Mutating a minibinder against a Pseudomonas curlin minor subunit

The surface covered by the binder lay at the C-terminal end of the target, a putative curlin minor subunit from Pseudomonas, and consisted mostly of strands with a few loop residues. An exposed strand can offer a partner both backbone hydrogen bonds along its edge and side chains to pack against.

Target sequence: MNTACLLRIVTLLALGLGSGAPQAADLMDNYDLAAGNADLANPQGAPLDRQALVRQLGDANVALLMQNGQSLLGQIVQNGSDQEAYILQEGADNLASISQQGVGNQAYISQSGSYNQAEIAQVGAYNSASIVQSGSGLDSSITQHGNGLSVQVIQH

Starting minibinder, 65 residues: MDSVEVKLRYLDPDEVAGQEIEGDSADIYELGPSIPLKLDPDEPFAFRERDRDGEVIQEVRFSRN

Computed backbone of the complex, before any changes:
């Protein structure tokens, strides 16, 4: 009996302005097959400082990570089912991290500018969180533990 | 059992001109270094800070779905 049918739906869109940097998908579960560390995650010569990590365990989890700029780090870790995580980073020196455990959780991070840091952690069911940062040096985090909790943070 | 926590960047008090709070939790804003806002999961909450030009610089909205 296969009790751990790991179906992963991963959509990774790392769009580099004027570069071919969408090779960040090679950083996911197959890092040794890419001959790889972060320095080798970009064999096409795109900037080495855009890093995307997506790790999914469970069923029907959706992750979308888009990076446009320099010195960007995005991380999505999902454990469970029917969860959605979206990271959009534009600019420079931004860090975004989403961690979800459970069922039906939704998380969204949008960063525009420089030196921004955003973190979302959700444990439970049908929680919703978003962080929108438009500026420089902005820092926030959301931690949700429960069911049906909805938080939105907007910073300029 | 249920918990929701929001941590915001500390703002220089000289840059904050006003705060707007909706709901029954009028005392949840931060006054010092970054301190997590621990929200009551059973009460809706909204918080907004503005600069002297009236522009929103931080906003939090919380509800239970």
């Amino acid at each position: 009996m296969n009790t751990a049918c790991l179906l992963r739906i991963v959509t990774l869109l790392a769009l580099g302005l004027g570069s071919g940097a969408p090779q960040a998908a090679d950083l996911m579960d197959n890092y040794d097959l890419a001959a790889g560390n972060a320095d080798l995650a970009n064999p096409q010569g795109a900037p080495l400082d855009r890093q995307a990590l997506v790790r999914q365990l469970g069923d029907a989890n959706v992750a979308l990570l888009m990076q446009n700029g320099q010195s960007l780090l995005g991380q999505i870790v999902q454990n469970g089912s029917d969860q959605e995580a979206y990271i959009l980073q534009e600019g420079a020196d931004n860090l975004a991290s989403i961690s979800q455990q459970g069922v039906g959780n939704q998380a969204y991070i949008s960063q525009s500018g420089s030196y921004n840091q955003a973190e979302i952690a959700q444990v439970g069911a049908y929680n919703s969180a978003s962080i929108v940062q438009s500026g420089s040096g902005l820092d926030s985090s959301i931690t949700q533990h429960g069911n049906g909790l909805s938080v939105q943070v907007i910073q300029h | 059992m249920d918990s929701v926590e929001v941590k915001l960047r500390y703002l220089d008090p000289d840059e904050v001109a006003g705060q707007e709070i909706e709901g029954d939790s009028a005392d949840i804003y931060e006054l010092g270094p970054s301190i997590p806002l621990k929200l009551d999961p059973d009460e809706p909450f909204a918080f907004r800070e503005r600069d002297r030009d009236g522009e929103v610089i931080q906003e939090v909205r919380f509800s239970r779905n």

All complexes were modeled, and the binding outcomes drawn from them were predictions rather than measurements. Each mutant was made from the baseline, meaning the best design at that point, and compared with it. Target residues are labelled as such, and all others belong to the binder.

1. E30P put proline in a loop, and Q58D put a short acidic side chain in the fifth strand. The starting design had no reliable placement on the target, so neither old residue had assignable contacts. The model said the pair weakened the interface. The mutant could not be placed reliably either, leaving no structural explanation, and the starting design remained the baseline.

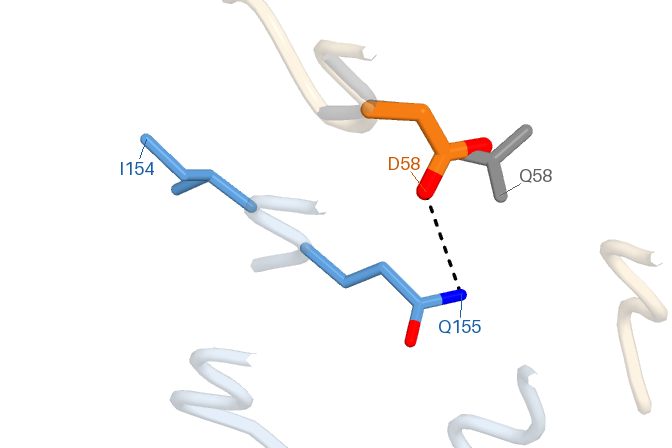
Q58D is shown near target I154 and Q155, with the old side chain in gray, the new one in orange and target residues in blue. The close-ups each come from a single predicted structure, whose polar contacts are dashed; the text follows the consensus of the predictions, so the two can differ.

2. Y10R replaced a loop tyrosine, whose contacts were likewise unknown, with arginine. Here the mutation raised predicted binding, and it was carried forward. The binder now took a defined position, with R10 lying against target L138 and hydrogen bonding to the backbone of target H156. Arginine has a long aliphatic stem and a tip rich in hydrogen bond donors, which may together have anchored this end of the site.

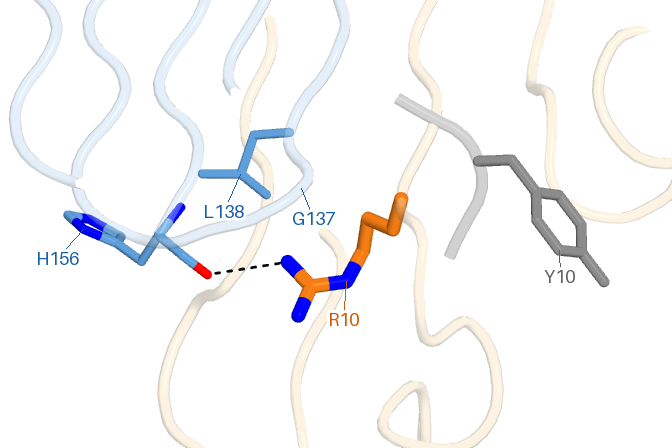
Y10R is shown with target G137, L138 and H156, with the old binder laid onto the new pose.

3. R61F and R64Q removed two arginines from the fifth strand. R61 had shared a backbone hydrogen bond with target Q152, and R64 had bonded to the backbone of target N147. The modeled interaction lost a great deal of strength against the baseline, and both mutations were dropped. No dependable binding arrangement remained. Glutamine may have been too short to reach target N147, or the loss of two positive charges may have mattered, but the mutations were not separated.

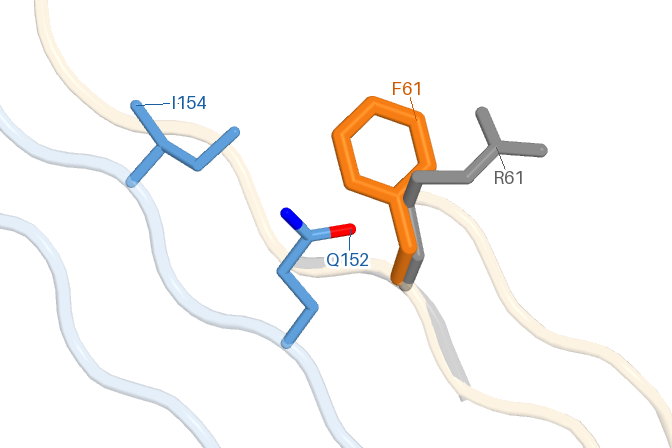
R61F is shown with target Q152 and I154.

4. E43R reversed the charge of a loop residue that had no lasting contact with the target. The model said this greatly strengthened the interface, and the mutant became the baseline. R43 made no lasting contact either. Elsewhere, R9 gained a hydrogen bond to the backbone of target G137, L11 lost its backbone bond to that glycine, and R10 let go of target L138 and H156. An indirect electrostatic effect in this acidic binder was plausible, but the contacts did not explain so large a gain.

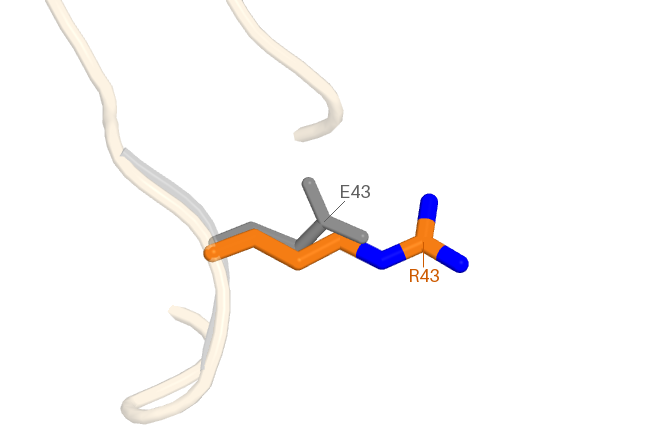
E43R is shown with no target residue close enough to be drawn.

5. S25A changed a loop serine with no steady partner on the target, and S63E changed a fifth-strand serine whose backbone had paired with target S150. Here the mutations sharply lowered predicted binding, and the baseline stood. The binder no longer settled into a credible position. Since glutamate can make the same backbone bonds as serine, the old contacts did not account for the loss, and neither mutation could be blamed alone.

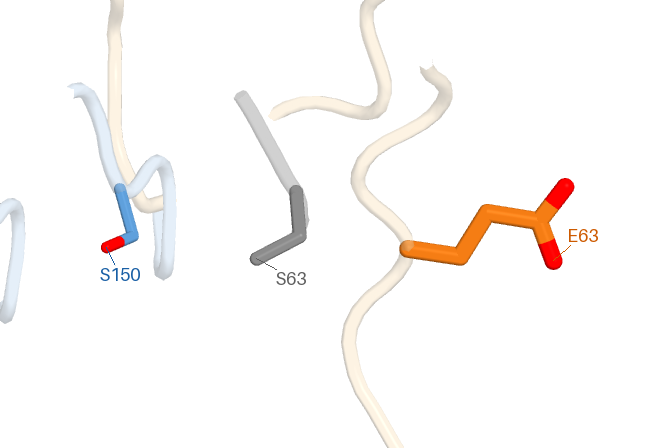
S63E is shown with target S150, with the mutant laid onto the earlier design's pose.

6. D2E lengthened an acidic loop residue that had rested against target G146, while R64F replaced the arginine bonded to the backbone of target N147. The predicted interaction lost much of its strength against the baseline, and the mutant was set aside. Its position on the target was unresolved. A phenylalanine side chain cannot donate the bond that arginine made. Both mutants lacking R64 had now fared badly, which suggested a need for it, although each carried a second change.

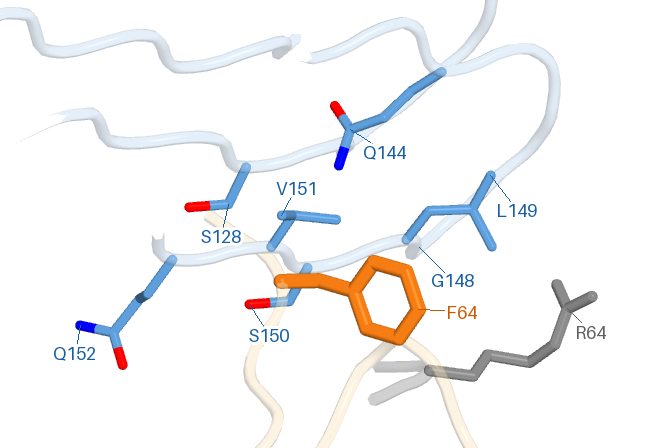
R64F is shown with nearby target residues including Q144, G148, L149 and S150, with the mutant laid onto the earlier design's pose.

7. F62Y added a hydroxyl to a fifth-strand ring that had packed against target L149 and V151, and S63E again replaced the serine paired with target S150. The model said the pair strengthened the interface, and both were kept. Y62 retained the two hydrophobic contacts and also touched target S150, while E63 preserved the backbone bond. The broader reach of tyrosine may have helped, though it was not tested alone. Glutamate was evidently acceptable at 63 in this setting, so the loss in mutant 5 probably involved S25A or that particular combination.

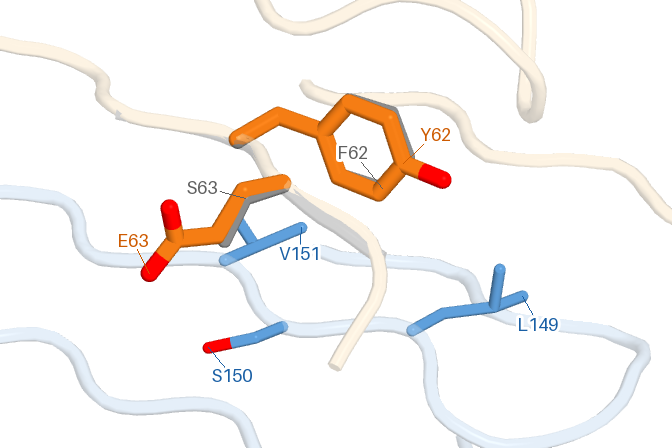
F62Y and S63E are shown with target L149, S150 and V151.

8. Q58D, this time alone, replaced a fifth-strand glutamine that had both hydrogen bonded to and packed against target Q155. Here the mutation lowered computed binding by a wide margin and was discarded. The model could no longer place the binder with confidence. Aspartate is shorter, charged and without an amide donor, so it probably could not reproduce the pairing between the two glutamines.

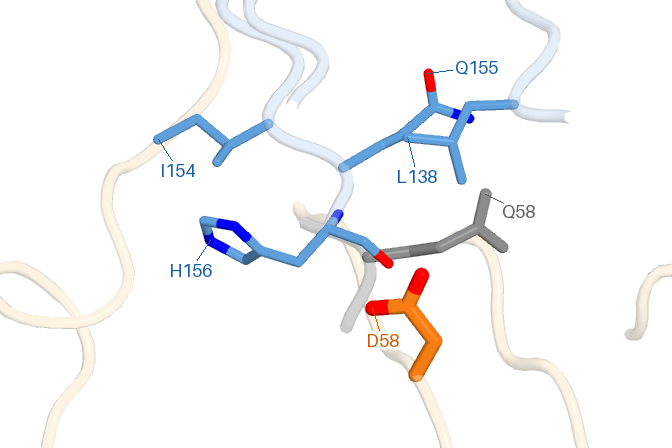
Q58D is shown with target L138, I154, Q155 and H156, with the mutant laid onto the earlier design's pose.

9. D27V put a branched hydrophobic residue in place of a loop aspartate that had no persistent target contact. The modeled interaction was far weaker than that of the baseline, so D27 stayed. The mutant had no well-defined binding position, and the interface contacts gave no reason why. Aspartate often stabilizes turns that valine suits poorly, so the binder's own fold may have suffered.

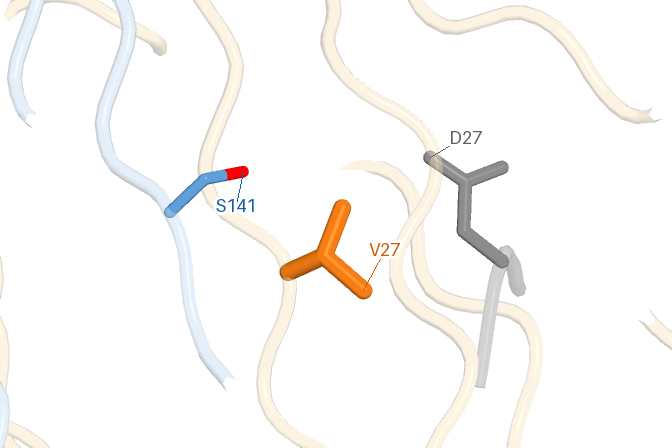
D27V is shown with target S141, with the mutant laid onto the earlier design's pose.

10. L8I, L31P and A46V were made together. In the first strand, L8 had only grazed target D139, S140, V153 and Q155, while L31 in a loop and A46 in the fourth strand had no regular target contacts. The model said the trio strengthened the interface, and all three entered the baseline. I8 packed against target S140, whereas P31 and V46 stayed out of the interface. Isoleucine and valine favor strands and proline restricts loops, so a better-ordered binder was one possible reason, with no single mutation isolated.

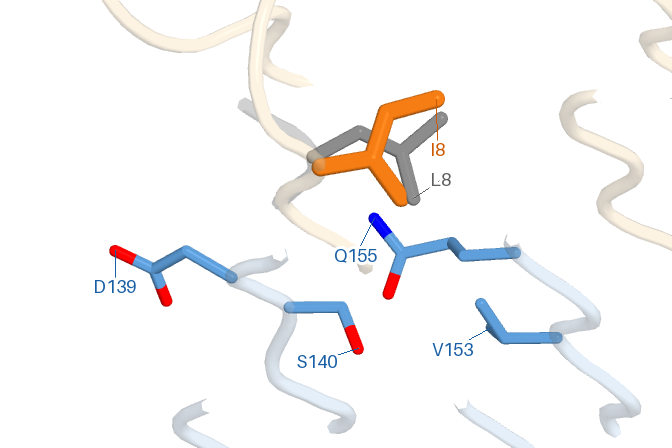
L8I is shown with target D139, S140, V153 and Q155.

11. I8V trimmed the isoleucine lying against target S140, and E59D shortened a fifth-strand residue whose backbone had paired with target I154. Here the mutations kept predicted binding about steady, and the baseline was unchanged. V8 only brushed target D139, S140, V153 and Q155, and D59 kept the backbone bond. Close packing on target S140 therefore seemed dispensable, which cast doubt on it as the source of the previous gain.

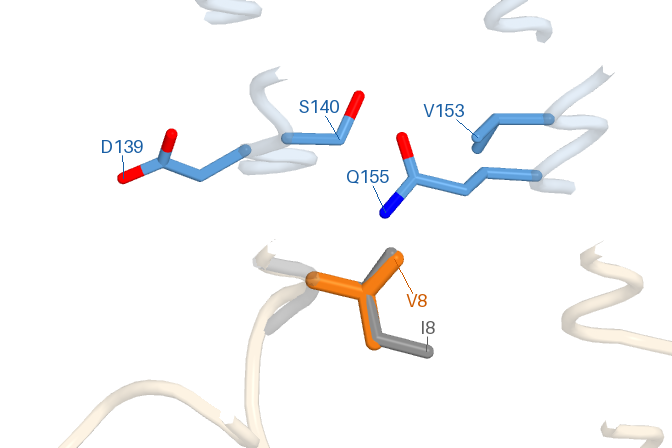
I8V is shown with target D139, S140, V153 and Q155.

12. Q58L exchanged the glutamine that had bonded to and packed against target Q155 for a nonpolar residue of similar size. The predicted interaction lost heavily against the baseline, and Q58 was retained. L58 made only glancing contact with target V153, I154 and Q155, and V4 lost its packing against target L149. Together with Q58D, this suggested that the position needed both the reach and the hydrogen bonding amide of glutamine.

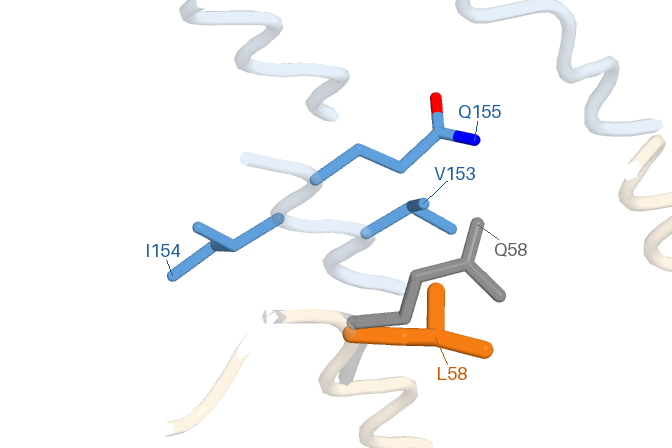
Q58L is shown with target V153, I154 and Q155.

13. K7L replaced a first-strand lysine whose backbone had paired with target S141, and Y62L replaced the ring covering target L149, S150 and V151. The model said the pair weakened the interface, and neither was kept. L7 preserved the backbone bond, but L62 merely skimmed target S150 and V151. Target L149 lost contact with V4 and met P41 instead. Poorer coverage of this hydrophobic patch was a likely cause, although the loss of the lysine could also have contributed.

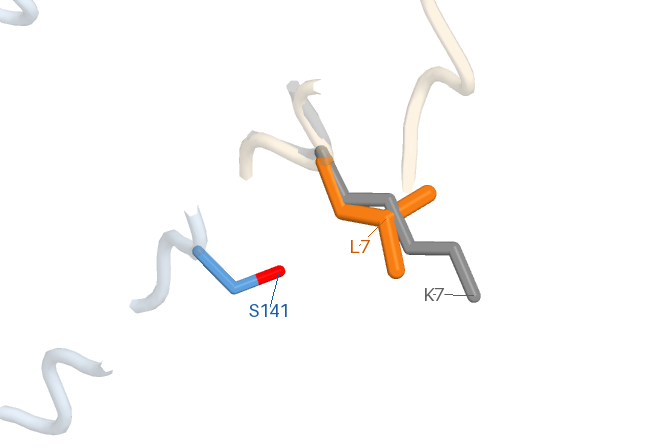
K7L is shown with target S141.

14. D42N neutralized a loop aspartate that had no stable contact with the target. Here the mutation left computed binding about the same and was not adopted. N42 also found no partner, though N65 gained packing against target G148. Removing a negative charge from this loop was apparently not enough to repeat the effect of E43R next door.

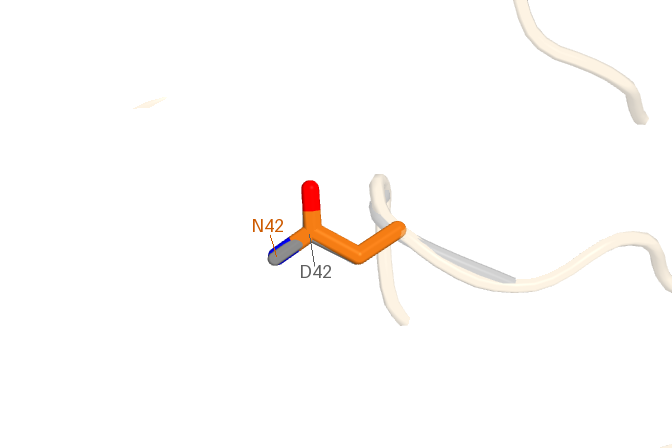
D42N is shown with no target residue near enough to be drawn.

15. N65L made the binder's last residue hydrophobic, where asparagine had shared a backbone hydrogen bond with target G148. The modeled interaction roughly kept the strength of the baseline, which stayed in place. L65 held the same bond and added packing against target G148 and S150. Contact between a chain end and such small residues probably buried too little nonpolar surface to matter.

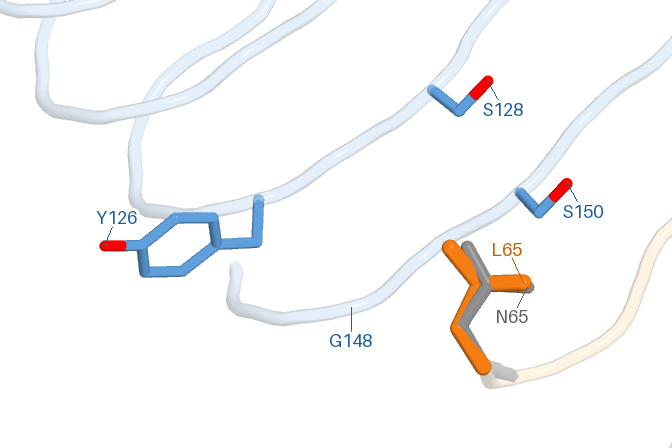
N65L is shown with target Y126, S128, G148 and S150.

16. S34L in the third strand and L39P in a loop changed two residues that had made no sustained target contact. The model said the pair strengthened the interface, and both were carried forward. L34 reached target D139, P39 remained out of contact, and D2 gained packing against target L149. The larger leucine may have widened the interface while proline stiffened its loop, but their shares could not be separated.

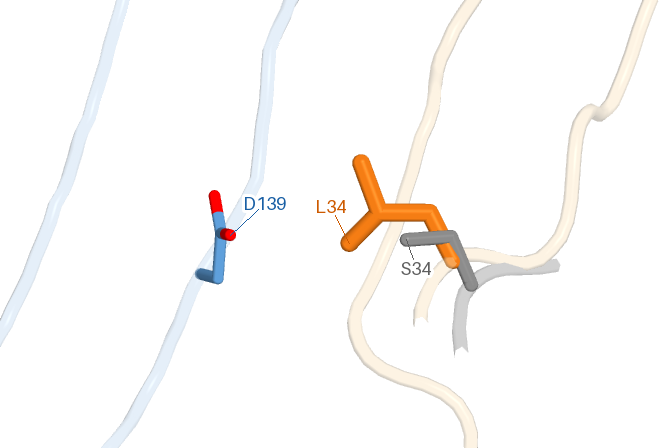
S34L is shown with target D139.

17. P36A removed a third-strand proline that had no consistent contact with the target. Here the mutation lowered predicted binding, and P36 stayed. A36 did not engage the target either, and although V6 gained packing against target I142, the contacts did not explain the decline. The proline may have helped to hold the local backbone in shape.

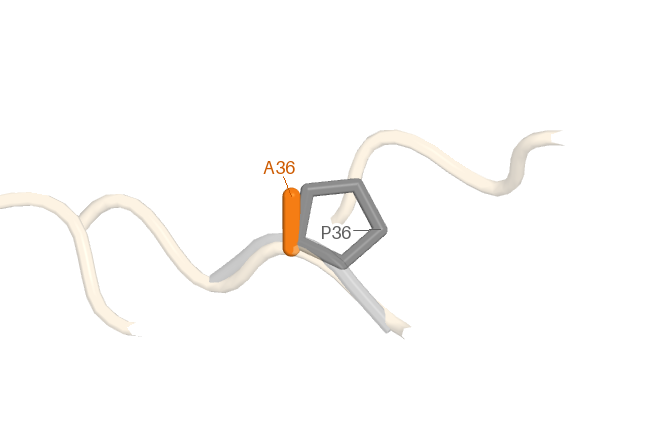
P36A is shown with no target residue close enough to be drawn.

The best design overall was mutant 16, which carried L8I, Y10R, L31P, S34L, L39P, E43R, A46V, F62Y and S63E. It was predicted to bind far better than the starting design, and its interface was modeled with confidence.

Final sequence: MDSVEVKIRRLDPDEVAGQEIEGDSADIYEPGPLIPLKPDPDRPFVFRERDRDGEVIQEVRYERN

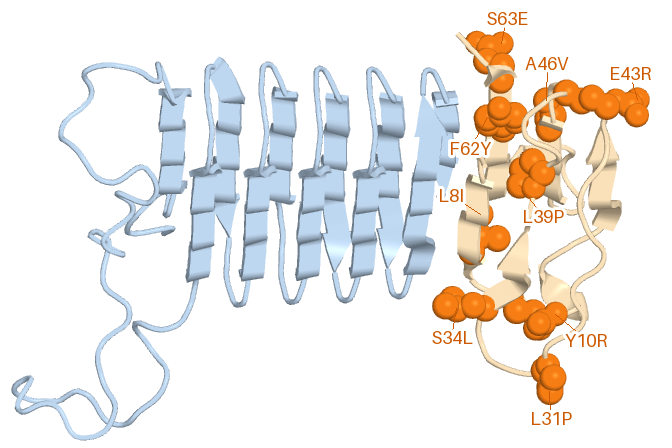
The whole final complex is shown with the target in pale blue, the binder in pale orange and the side chains that differ from the start as orange spheres.

For this target, the predictions favored a binder that paired two of its strands with the target's backbone. In the first strand, S3, E5, K7 and R9 bonded to target H145, T143, S141 and D139. Along the fifth strand and just beyond it, I57, E59, R61, E63 and N65 bonded to target H156, I154, Q152, S150 and G148. Because these bonds used the main chain, positions 59, 63 and 65 could accept other side chains in at least some settings.

The predictions were more selective at the intervening positions of the fifth strand. The clearest preference was for glutamine at 58, facing target Q155. Paired mutations also pointed to an aromatic ring at 62, over target L149 and V151, and to arginine at 64, reaching the backbone of target N147. Aliphatic side chains supplied further packing, with V4 on target L149, V60 on target V153, I8 on target Q155 and L34 on target D139, though their individual worth was not isolated.

Away from the interface, the predictions favored arginine at 43, aspartate at 27 and proline at 36. They also favored arginine over tyrosine at 10, although its early contacts did not persist. They argued against a shorter or nonpolar residue at 58 and, less directly, against giving up the ring at 62 or the arginine at 64. They also warned against treating residues without target contacts as free to change, or assuming that an added contact would raise predicted binding.